The binder covers a mostly helical surface of an RNase III domain-containing protein from Methanomicrobiales, where nonpolar side chains lie among charged ones.

Target sequence: MRRWLDQLAAVADAIRVVRANVVPAIEADTGIPFSRPDLVILALFQPSTRNLFAEIGDHFRGTGACALSDADLERLAGLSDAAAALAWIGDAALKIGVLREIWNPDVRDAGLLTERRKRYESNANMARLCDRWHLYEHRIRLENDTAAGERDHLKGTLVESVYAILFLEGGLARVAEAVHLLRPQGIGE

Starting binder, a three-helix miniprotein: MSKEEEIMAKIIDKKPSKEELDKLSKEFDSEIEKELEDDPDIDFDEFVEKMYEKLLDKLLELMK

Modelled complex:
């Protein structure tokens, strides 16, 4: 019980910091205020939070002793899964958005366009923007989260989620307005 | 409700597997390449609209 209260307080504090610092940093770069900044918070939930809410849910199931319903606790336990789905939406939206960025009517080779898209979409390139927005250090996680061996992939996933939110709020046009932020170093030499 | 709004409303409650997401990503990549190979003279705006609608339909199907 005491451990859960400490972990819940840490999660609440992490949410406050994301809202105060991370959301404005993204908005400053895109020039576009989020209509649903809570989706940025959702995107930062990591799998380690699943066990916290699942343990609380198991303990209080059917008792009525928790202020949160069984359904609410189940939704909270699933936030990191929703975050993964959001990242996939962003990955898909970027395939079209980057294509708009790199399209050249004189070059219609599908293989070449795919190679150019991959430079925008690479984990290493996305990690650069992730670092600029401070997404990785503001992941909403329990202290024992040890996914360091997949760091560039995780960083890319967080950036994809931001573009997913732009896509869901304003369609492909909103994504296209922000794709320039992903230009690989050395493009346009 | 637009397709984008419907997807946003469903994302919190729907939990597609990593395998489902990876499969759809690969299918979408293949569809981009196939469309460009099948019609190399396709107008860019027409191509983008076509692929955008395919993407929204795939996302809605995944979110069922």
């Amino acid at each position: 019980m005491r451990r859960w209260l400490d972990q819940l307080a840490a999660v609440a504090d992490a949410i406050r910091v994301v809202r105060a610092n991370v959301v404005p940093a993204i908005e400053a770069d895109t020039g576009i205020p989020f209509s649903r900044p809570d989706l940025v918070i959702l995107a930062l939930f990591q799998p380690s939070t699943r066990n916290l809410f699942a343990e609380i849910g198991d303990h209080f199931r059917g008792t009525g002793a928790c202020a949160l319903s069984d359904a609410d606790l189940e939704r909270l336990a699933g936030l990191s899964d929703a975050a993964a789905a959001l990242a996939w939406i962003g990955d898909a939206a970027l395939k079209i958005g980057v294509l708009r960025e790199i399209w050249n009517p004189d070059v219609r080779d599908a293989g070449l366009l795919t190679e150019r898209r991959k430079r925008y979409e690479s984990n290493a390139n996305m990690a650069r923007l992730c670092d600029r927005w401070h997404l990785y250090e503001h992941r909403i996680r329990l202290e024992n989260d040890t996914a360091a061996g997949e760091r560039d992939h995780l960083k890319g996933t967080l950036v994809e989620s931001v573009y997913a939110i732009l896509f869901l709020e304003g369609g492909l046009a909103r994504v296209a307005e922000a794709v320039h932020l992903l230009r690989p170093q050395g493009i346009g030499e | 409700m637009s397709k984008e709004e419907e997807i946003m409303a469903k994302i919190i409650d729907k939990k597609p597997s990593k395998e489902e997401l990876d499969k759809l990503s690969k299918e979408f990549d293949s569809e981009i390449e196939k469309e460009l190979e099948d019609d190399p003279d396709i107008d860019f705006d027409e191509f983008v609209e076509k692929m955008y609608e395919k993407l929204l339909d795939k996302l809605l199907e995944l979110m069922k």

All structures and outcomes here come from computer predictions of the complex, and none is measured.

## Step 1: Glu33

The binder's Glu33, in helix 2, only grazes target Ala110 and Thr114. What follows from changing glutamate 33 to serine?

Predicted affinity stays about level. Serine brushes the same two residues, suggesting that the charge contributes little. The starting design remains the running best.

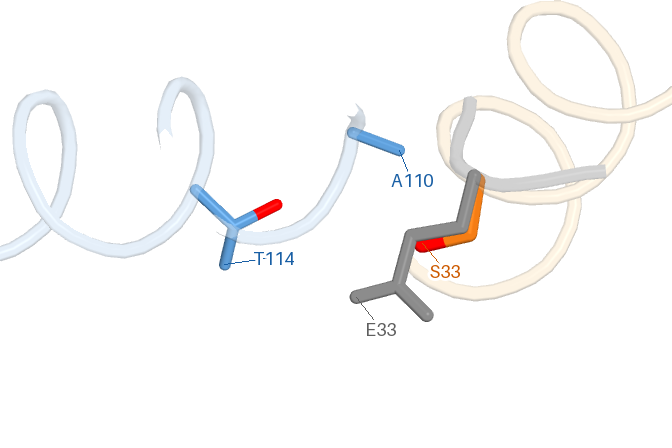
Glutamate 33 (gray) to serine (orange), with target Ala110 and Thr114 (blue). Here and below, any dashes link polar atoms that lie close in one sampled model; a bond that most other predictions lack is treated as absent in the text.

## Step 2: Phe44

In binder helix 3, Phe44 rests against target Arg100 and Trp103. What does phenylalanine 44 to methionine do?

The modelled interface improves greatly, and this becomes the running best. Methionine meets target Leu99 and Trp103, perhaps because a flexible nonpolar chain settles there more easily than a rigid ring. Farther away, binder Ile12 and Asp13 gain packing against target Leu79 and Arg75.

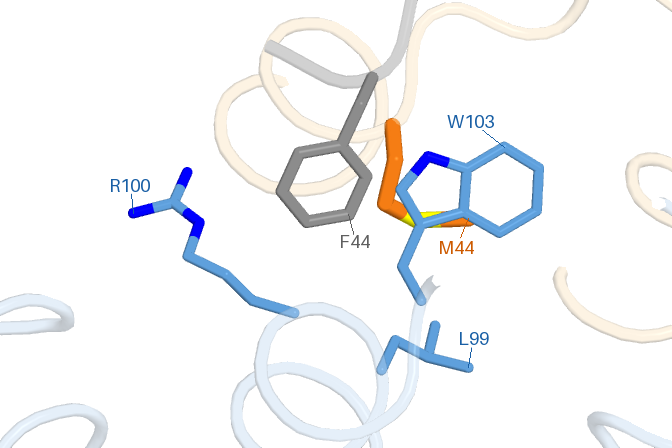
Phenylalanine 44 to methionine, with target Leu99, Arg100 and Trp103.

## Step 3: Asp13

Asp13, in binder helix 1, lies against target Arg75 and forms a salt bridge with it. How does aspartate 13 to glutamate fare?

The variant is predicted to bind far more weakly and is dropped. The salt bridge survives, but the packing against Arg75 goes, as does binder Ile12's contact with target Leu79. The shorter acid probably allows a closer fit.

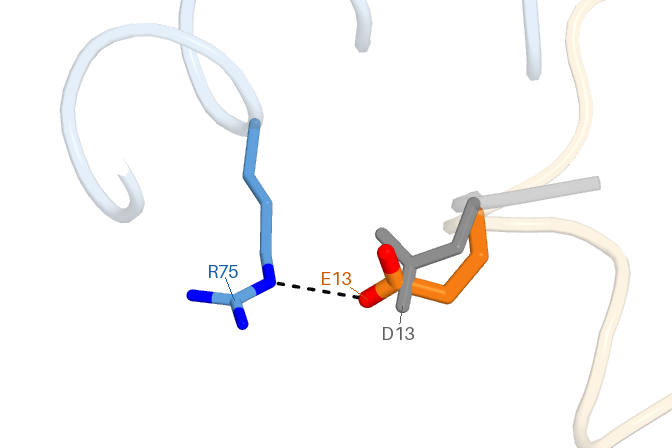
Aspartate 13 to glutamate, with target Arg75.

## Step 4: Met8

Binder Met8 sits against target Leu39 and Leu168. What happens on changing methionine 8 to asparagine?

This is predicted to destabilize the complex severely, so methionine stays. Asparagine keeps Leu168 and hydrogen-bonds to target Arg36, but loses Leu39. The polar bonds apparently cannot replace a nonpolar chain spanning both leucines.

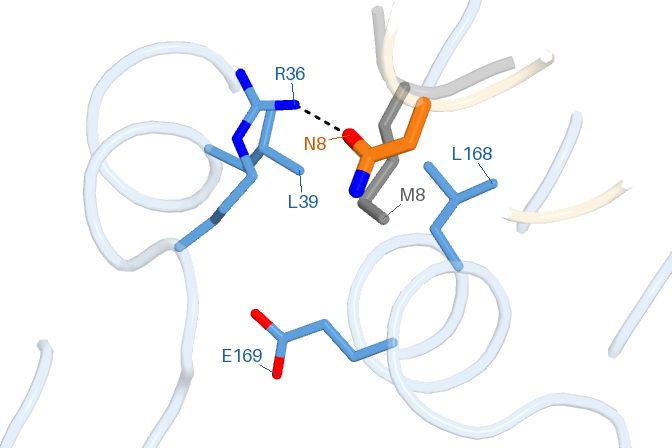
Methionine 8 to asparagine, with target Arg36, Leu39 and Leu168.

## Step 5: Glu33

In the running best, binder Glu33 lightly touches target Thr114 and Arg117. What comes of glutamate 33 to valine?

Predicted affinity is much lower, and the substitution is discarded. Valine merely skims target Ala110, and such faint contacts hardly explain the drop. Since serine is tolerated in the starting design, this edge position may prefer polar side chains.

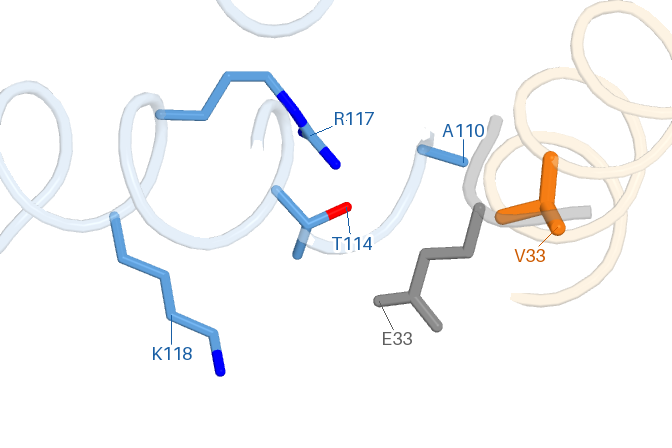
Glutamate 33 to valine, with target Ala110, Thr114 and Arg117.

## Step 6: Asp22

Asp22, in binder helix 2, scarcely reaches target Trp88. What is the effect of aspartate 22 to lysine?

The design is expected to be a stronger binder and becomes the running best. Lysine lies against Trp88, plausibly because its long carbon chain and positive charge suit an aromatic ring. Binder Ser25 also regains a hydrogen bond to target Asp91, although some other contacts with Trp88 lapse.

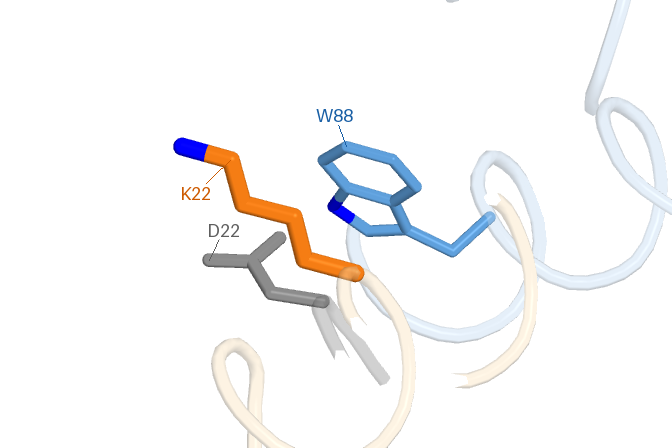
Aspartate 22 to lysine, with target Trp88.

## Step 7: Positions 22, 25, 44 and 52

Binder Lys22 and Ser25 contact target Trp88, with Ser25 also bonding to Asp91. Binder Met44 meets target Leu99 and Trp103, while binder Tyr52 covers target Phe167, Gly171 and Leu172. What if we combine lysine 22 to aspartate, serine 25 to threonine, methionine 44 to phenylalanine and tyrosine 52 to lysine?

The modelled interface deteriorates sharply, and none is kept. Asp22 has no lasting contact, Thr25 bonds to Trp88 instead of Asp91, Phe44 adds target Arg100, and Lys52 retains only Leu172. Undoing two earlier gains probably hurts, but the blame cannot be divided.

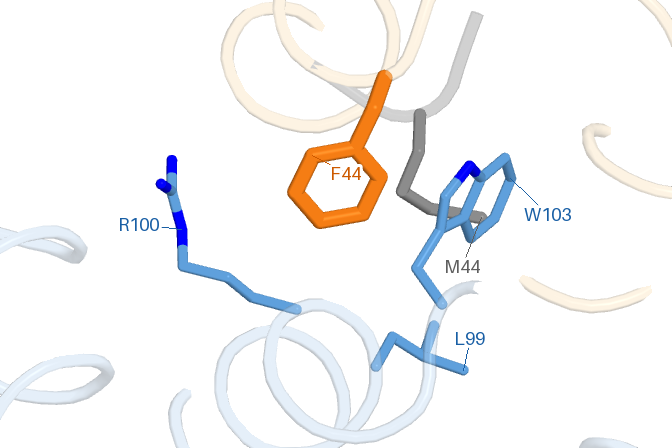
Methionine 44 to phenylalanine, with target Leu99, Arg100 and Trp103.

## Step 8: Tyr52

The ring of binder Tyr52 lies over target Phe167, Gly171 and Leu172. Does tyrosine 52 to glutamate matter?

Predicted affinity hardly moves, and the running best stands. Glutamate touches only Leu172, so the ring seems dispensable. The packing of binder Ile12 and Asp13 also slips, so that loss alone need not weaken predicted binding.

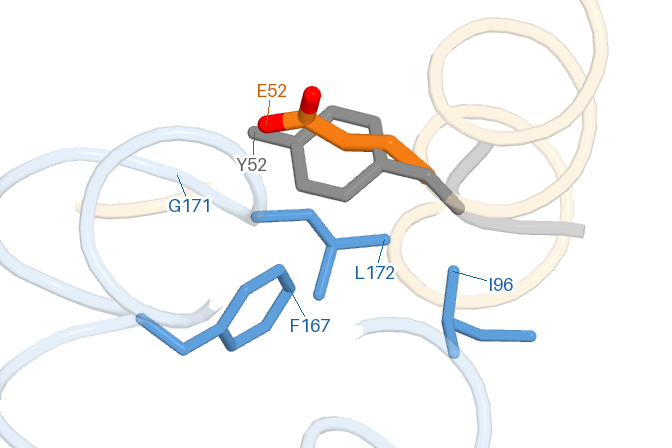
Tyrosine 52 to glutamate, with target Phe167, Gly171 and Leu172.

## Step 9: Ile32

From binder helix 2, Ile32 reaches target Lys95, Leu99 and Arg117. How much does isoleucine 32 to valine change?

The variant is expected to be a much weaker binder and is set aside. Valine holds no steady contact with the target. Though just one carbon smaller, it appears too short to reach.

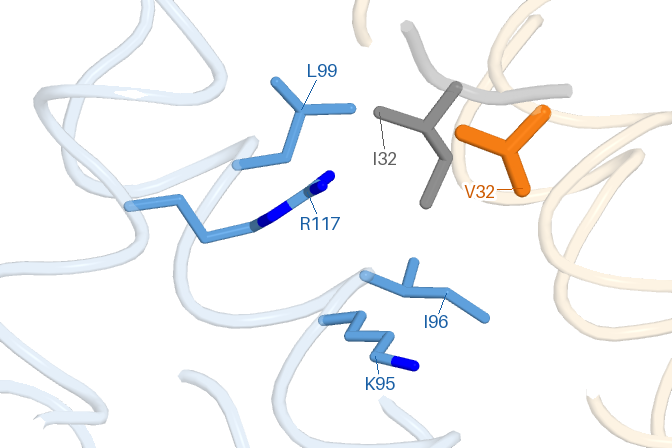
Isoleucine 32 to valine, with target Lys95, Leu99 and Arg117.

## Step 10: Positions 15, 37, 47 and 52

The binder's loop residue Lys15 lies on target Asp81, Ala82 and Ala85. Binder Glu37 touches target Ala110, binder Phe47 meets target Leu99, and binder Tyr52 still covers the patch around target Phe167. What results from lysine 15 to leucine, glutamate 37 to glutamine, phenylalanine 47 to leucine and tyrosine 52 to isoleucine?

Together they are predicted to destabilize the complex greatly, and all are dropped. The binder cannot be placed reliably on the target, leaving no contacts to explain the result.

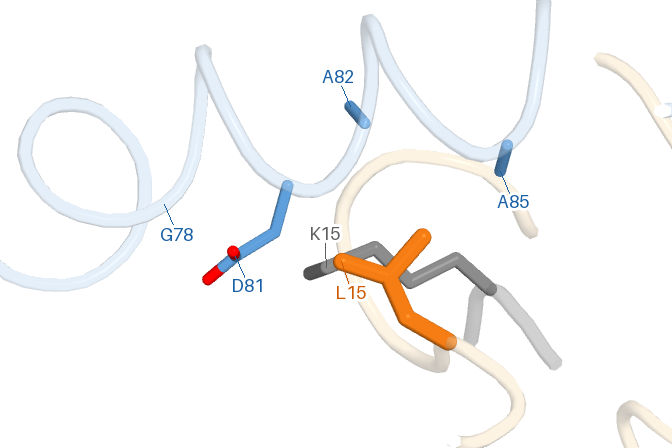
Lysine 15 to leucine, with target Asp81, Ala82 and Ala85.

## Step 11: Ile32

Binder Ile32 still spans target Lys95, Leu99 and Arg117. What about isoleucine 32 to alanine?

Predicted affinity falls a long way, and isoleucine stays. Like valine, alanine makes no persistent contact, supporting the inference that this position needs nonpolar reach.

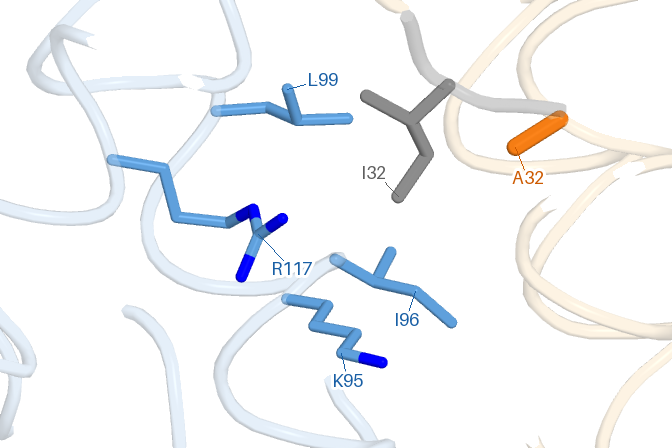
Isoleucine 32 to alanine, with target Lys95, Leu99 and Arg117.

## Step 12: Positions 4, 11, 21 and 52

Binder Glu4 touches target Leu168, and binder Ile11 grazes several target residues, including Leu86. Binder Leu21 rests on target Ala85 and Trp88, and binder Tyr52 on target Phe167, Gly171 and Leu172. How do glutamate 4 to lysine, isoleucine 11 to leucine, leucine 21 to serine and tyrosine 52 to glutamate fare together?

The design is predicted to bind more tightly, and all four enter the running best. Lys4 adds Gly171, Leu11 settles against Leu86, and Ser21 keeps Trp88. Glu52 retains the tyrosine's partners and hydrogen-bonds to the Leu172 backbone. Glutamate alone is neutral in step 8, so the gain probably needs some of the other substitutions.

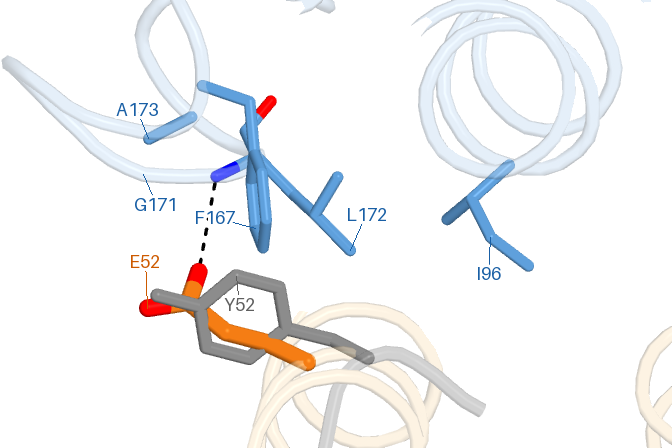
Tyrosine 52 to glutamate, with target Phe167, Gly171 and Leu172.

## Step 13: Lys15

Binder Lys15 now lies along target Gly78, Asp81 and Ala82. What does lysine 15 to arginine bring?

The modelled interface is about as good as before, so lysine stays. Arginine forms a salt bridge with Asp81 and keeps Ala82 but loses Gly78, changes that may offset each other.

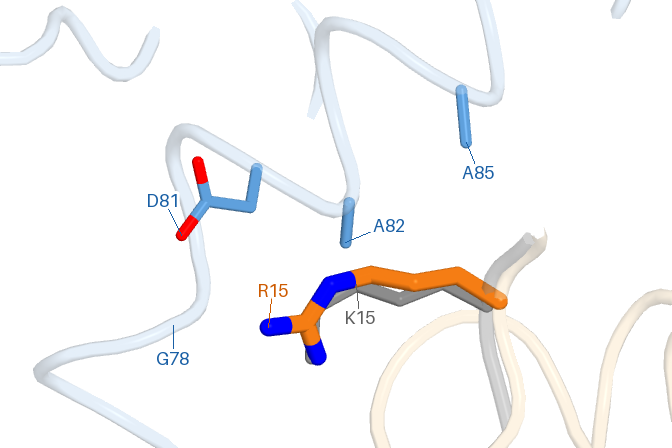
Lysine 15 to arginine, with target Gly78, Asp81 and Ala82.

## Step 14: Positions 4, 15, 32 and 56

Binder Lys4 meets target Leu168 and Gly171, and binder Lys15 remains beside target Asp81. Binder Ile32 contacts target Lys95 and Ile96, and binder Leu56 touches target Phe167. Where do lysine 4 to isoleucine, lysine 15 to leucine, isoleucine 32 to glutamine and leucine 56 to isoleucine lead?

This combination is predicted to bind much more weakly and is discarded. Ile4 loses Gly171, Leu15 trades target Gly78 for Ala85, and Ile56 only brushes Phe167. Gln32 gives up its packing for a hydrogen bond to target Arg117. Steps 9 and 11 make position 32 a suspect, though it is not isolated here.

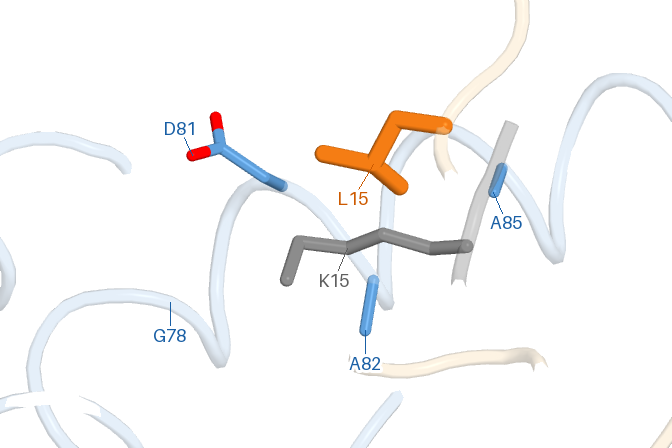
Lysine 15 to leucine, with target Gly78, Asp81, Ala82 and Ala85.

## Step 15: Positions 8, 15, 28 and 52

Binder Met8 spans target Leu39 and Leu168, while binder Lys15 borders target Asp81. Binder Phe28 covers target Ala92 and Ile96, and binder Glu52 bonds to the backbone of target Leu172. What follows from methionine 8 to glutamine, lysine 15 to tyrosine, phenylalanine 28 to histidine and glutamate 52 to phenylalanine?

Predicted affinity is far lower, and the set is rejected. Gln8 and His28 keep their partners and add hydrogen bonds to the target backbone. Tyr15 extends to target Ala85, and Phe52 gains target Ala93 and Ile96 but loses its hydrogen bond. Burying polar groups at positions 8 and 28 may be costly, but the contacts identify no single cause.

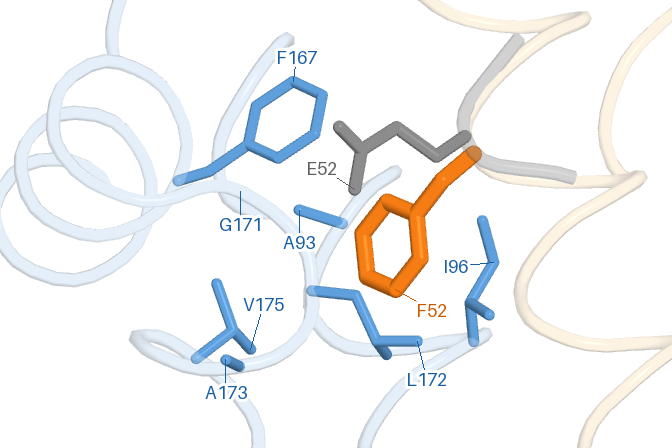
Glutamate 52 to phenylalanine, with target Ala93, Ile96, Phe167 and Leu172.

## The overall best

The best design comes from step 12 and carries Lys4, Leu11, Ser21, Lys22, Met44 and Glu52. It is modelled with confidence and predicted to bind far more tightly than the start.

Final sequence: MSKKEEIMAKLIDKKPSKEESKKLSKEFDSEIEKELEDDPDIDMDEFVEKMEEKLLDKLLELMK

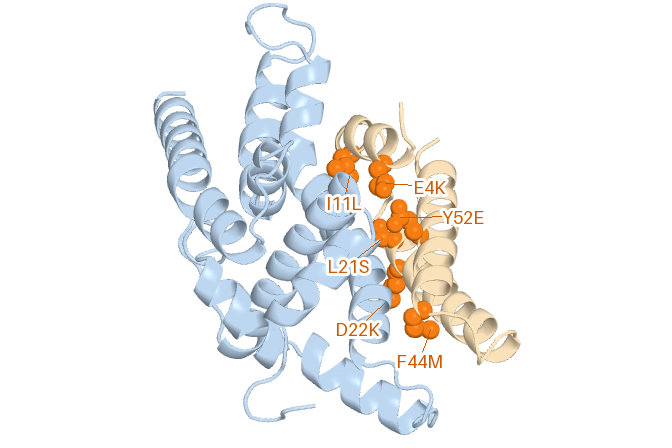
The final complex, with the target pale blue, the binder pale orange and the substituted side chains as orange spheres.

The predictions favor nonpolar side chains with enough reach: binder Met8 across target Leu39 and Leu168, binder Ile32 against target Lys95 and Ile96, and flexible binder Met44 beside target Trp103. Binder Phe28, Phe47, Leu55 and Leu56 extend that packing around target Ile96 and Phe167, though none is tested alone.

Around this core, they favor a short acid at binder position 13 facing target Arg75, and lysine at position 22 against target Trp88. Position 15 accepts lysine or arginine, and position 52 tyrosine or glutamate. They argue against shortening Ile32, lengthening Asp13, placing valine at position 33, or trading nonpolar packing for hydrogen bonds at position 8.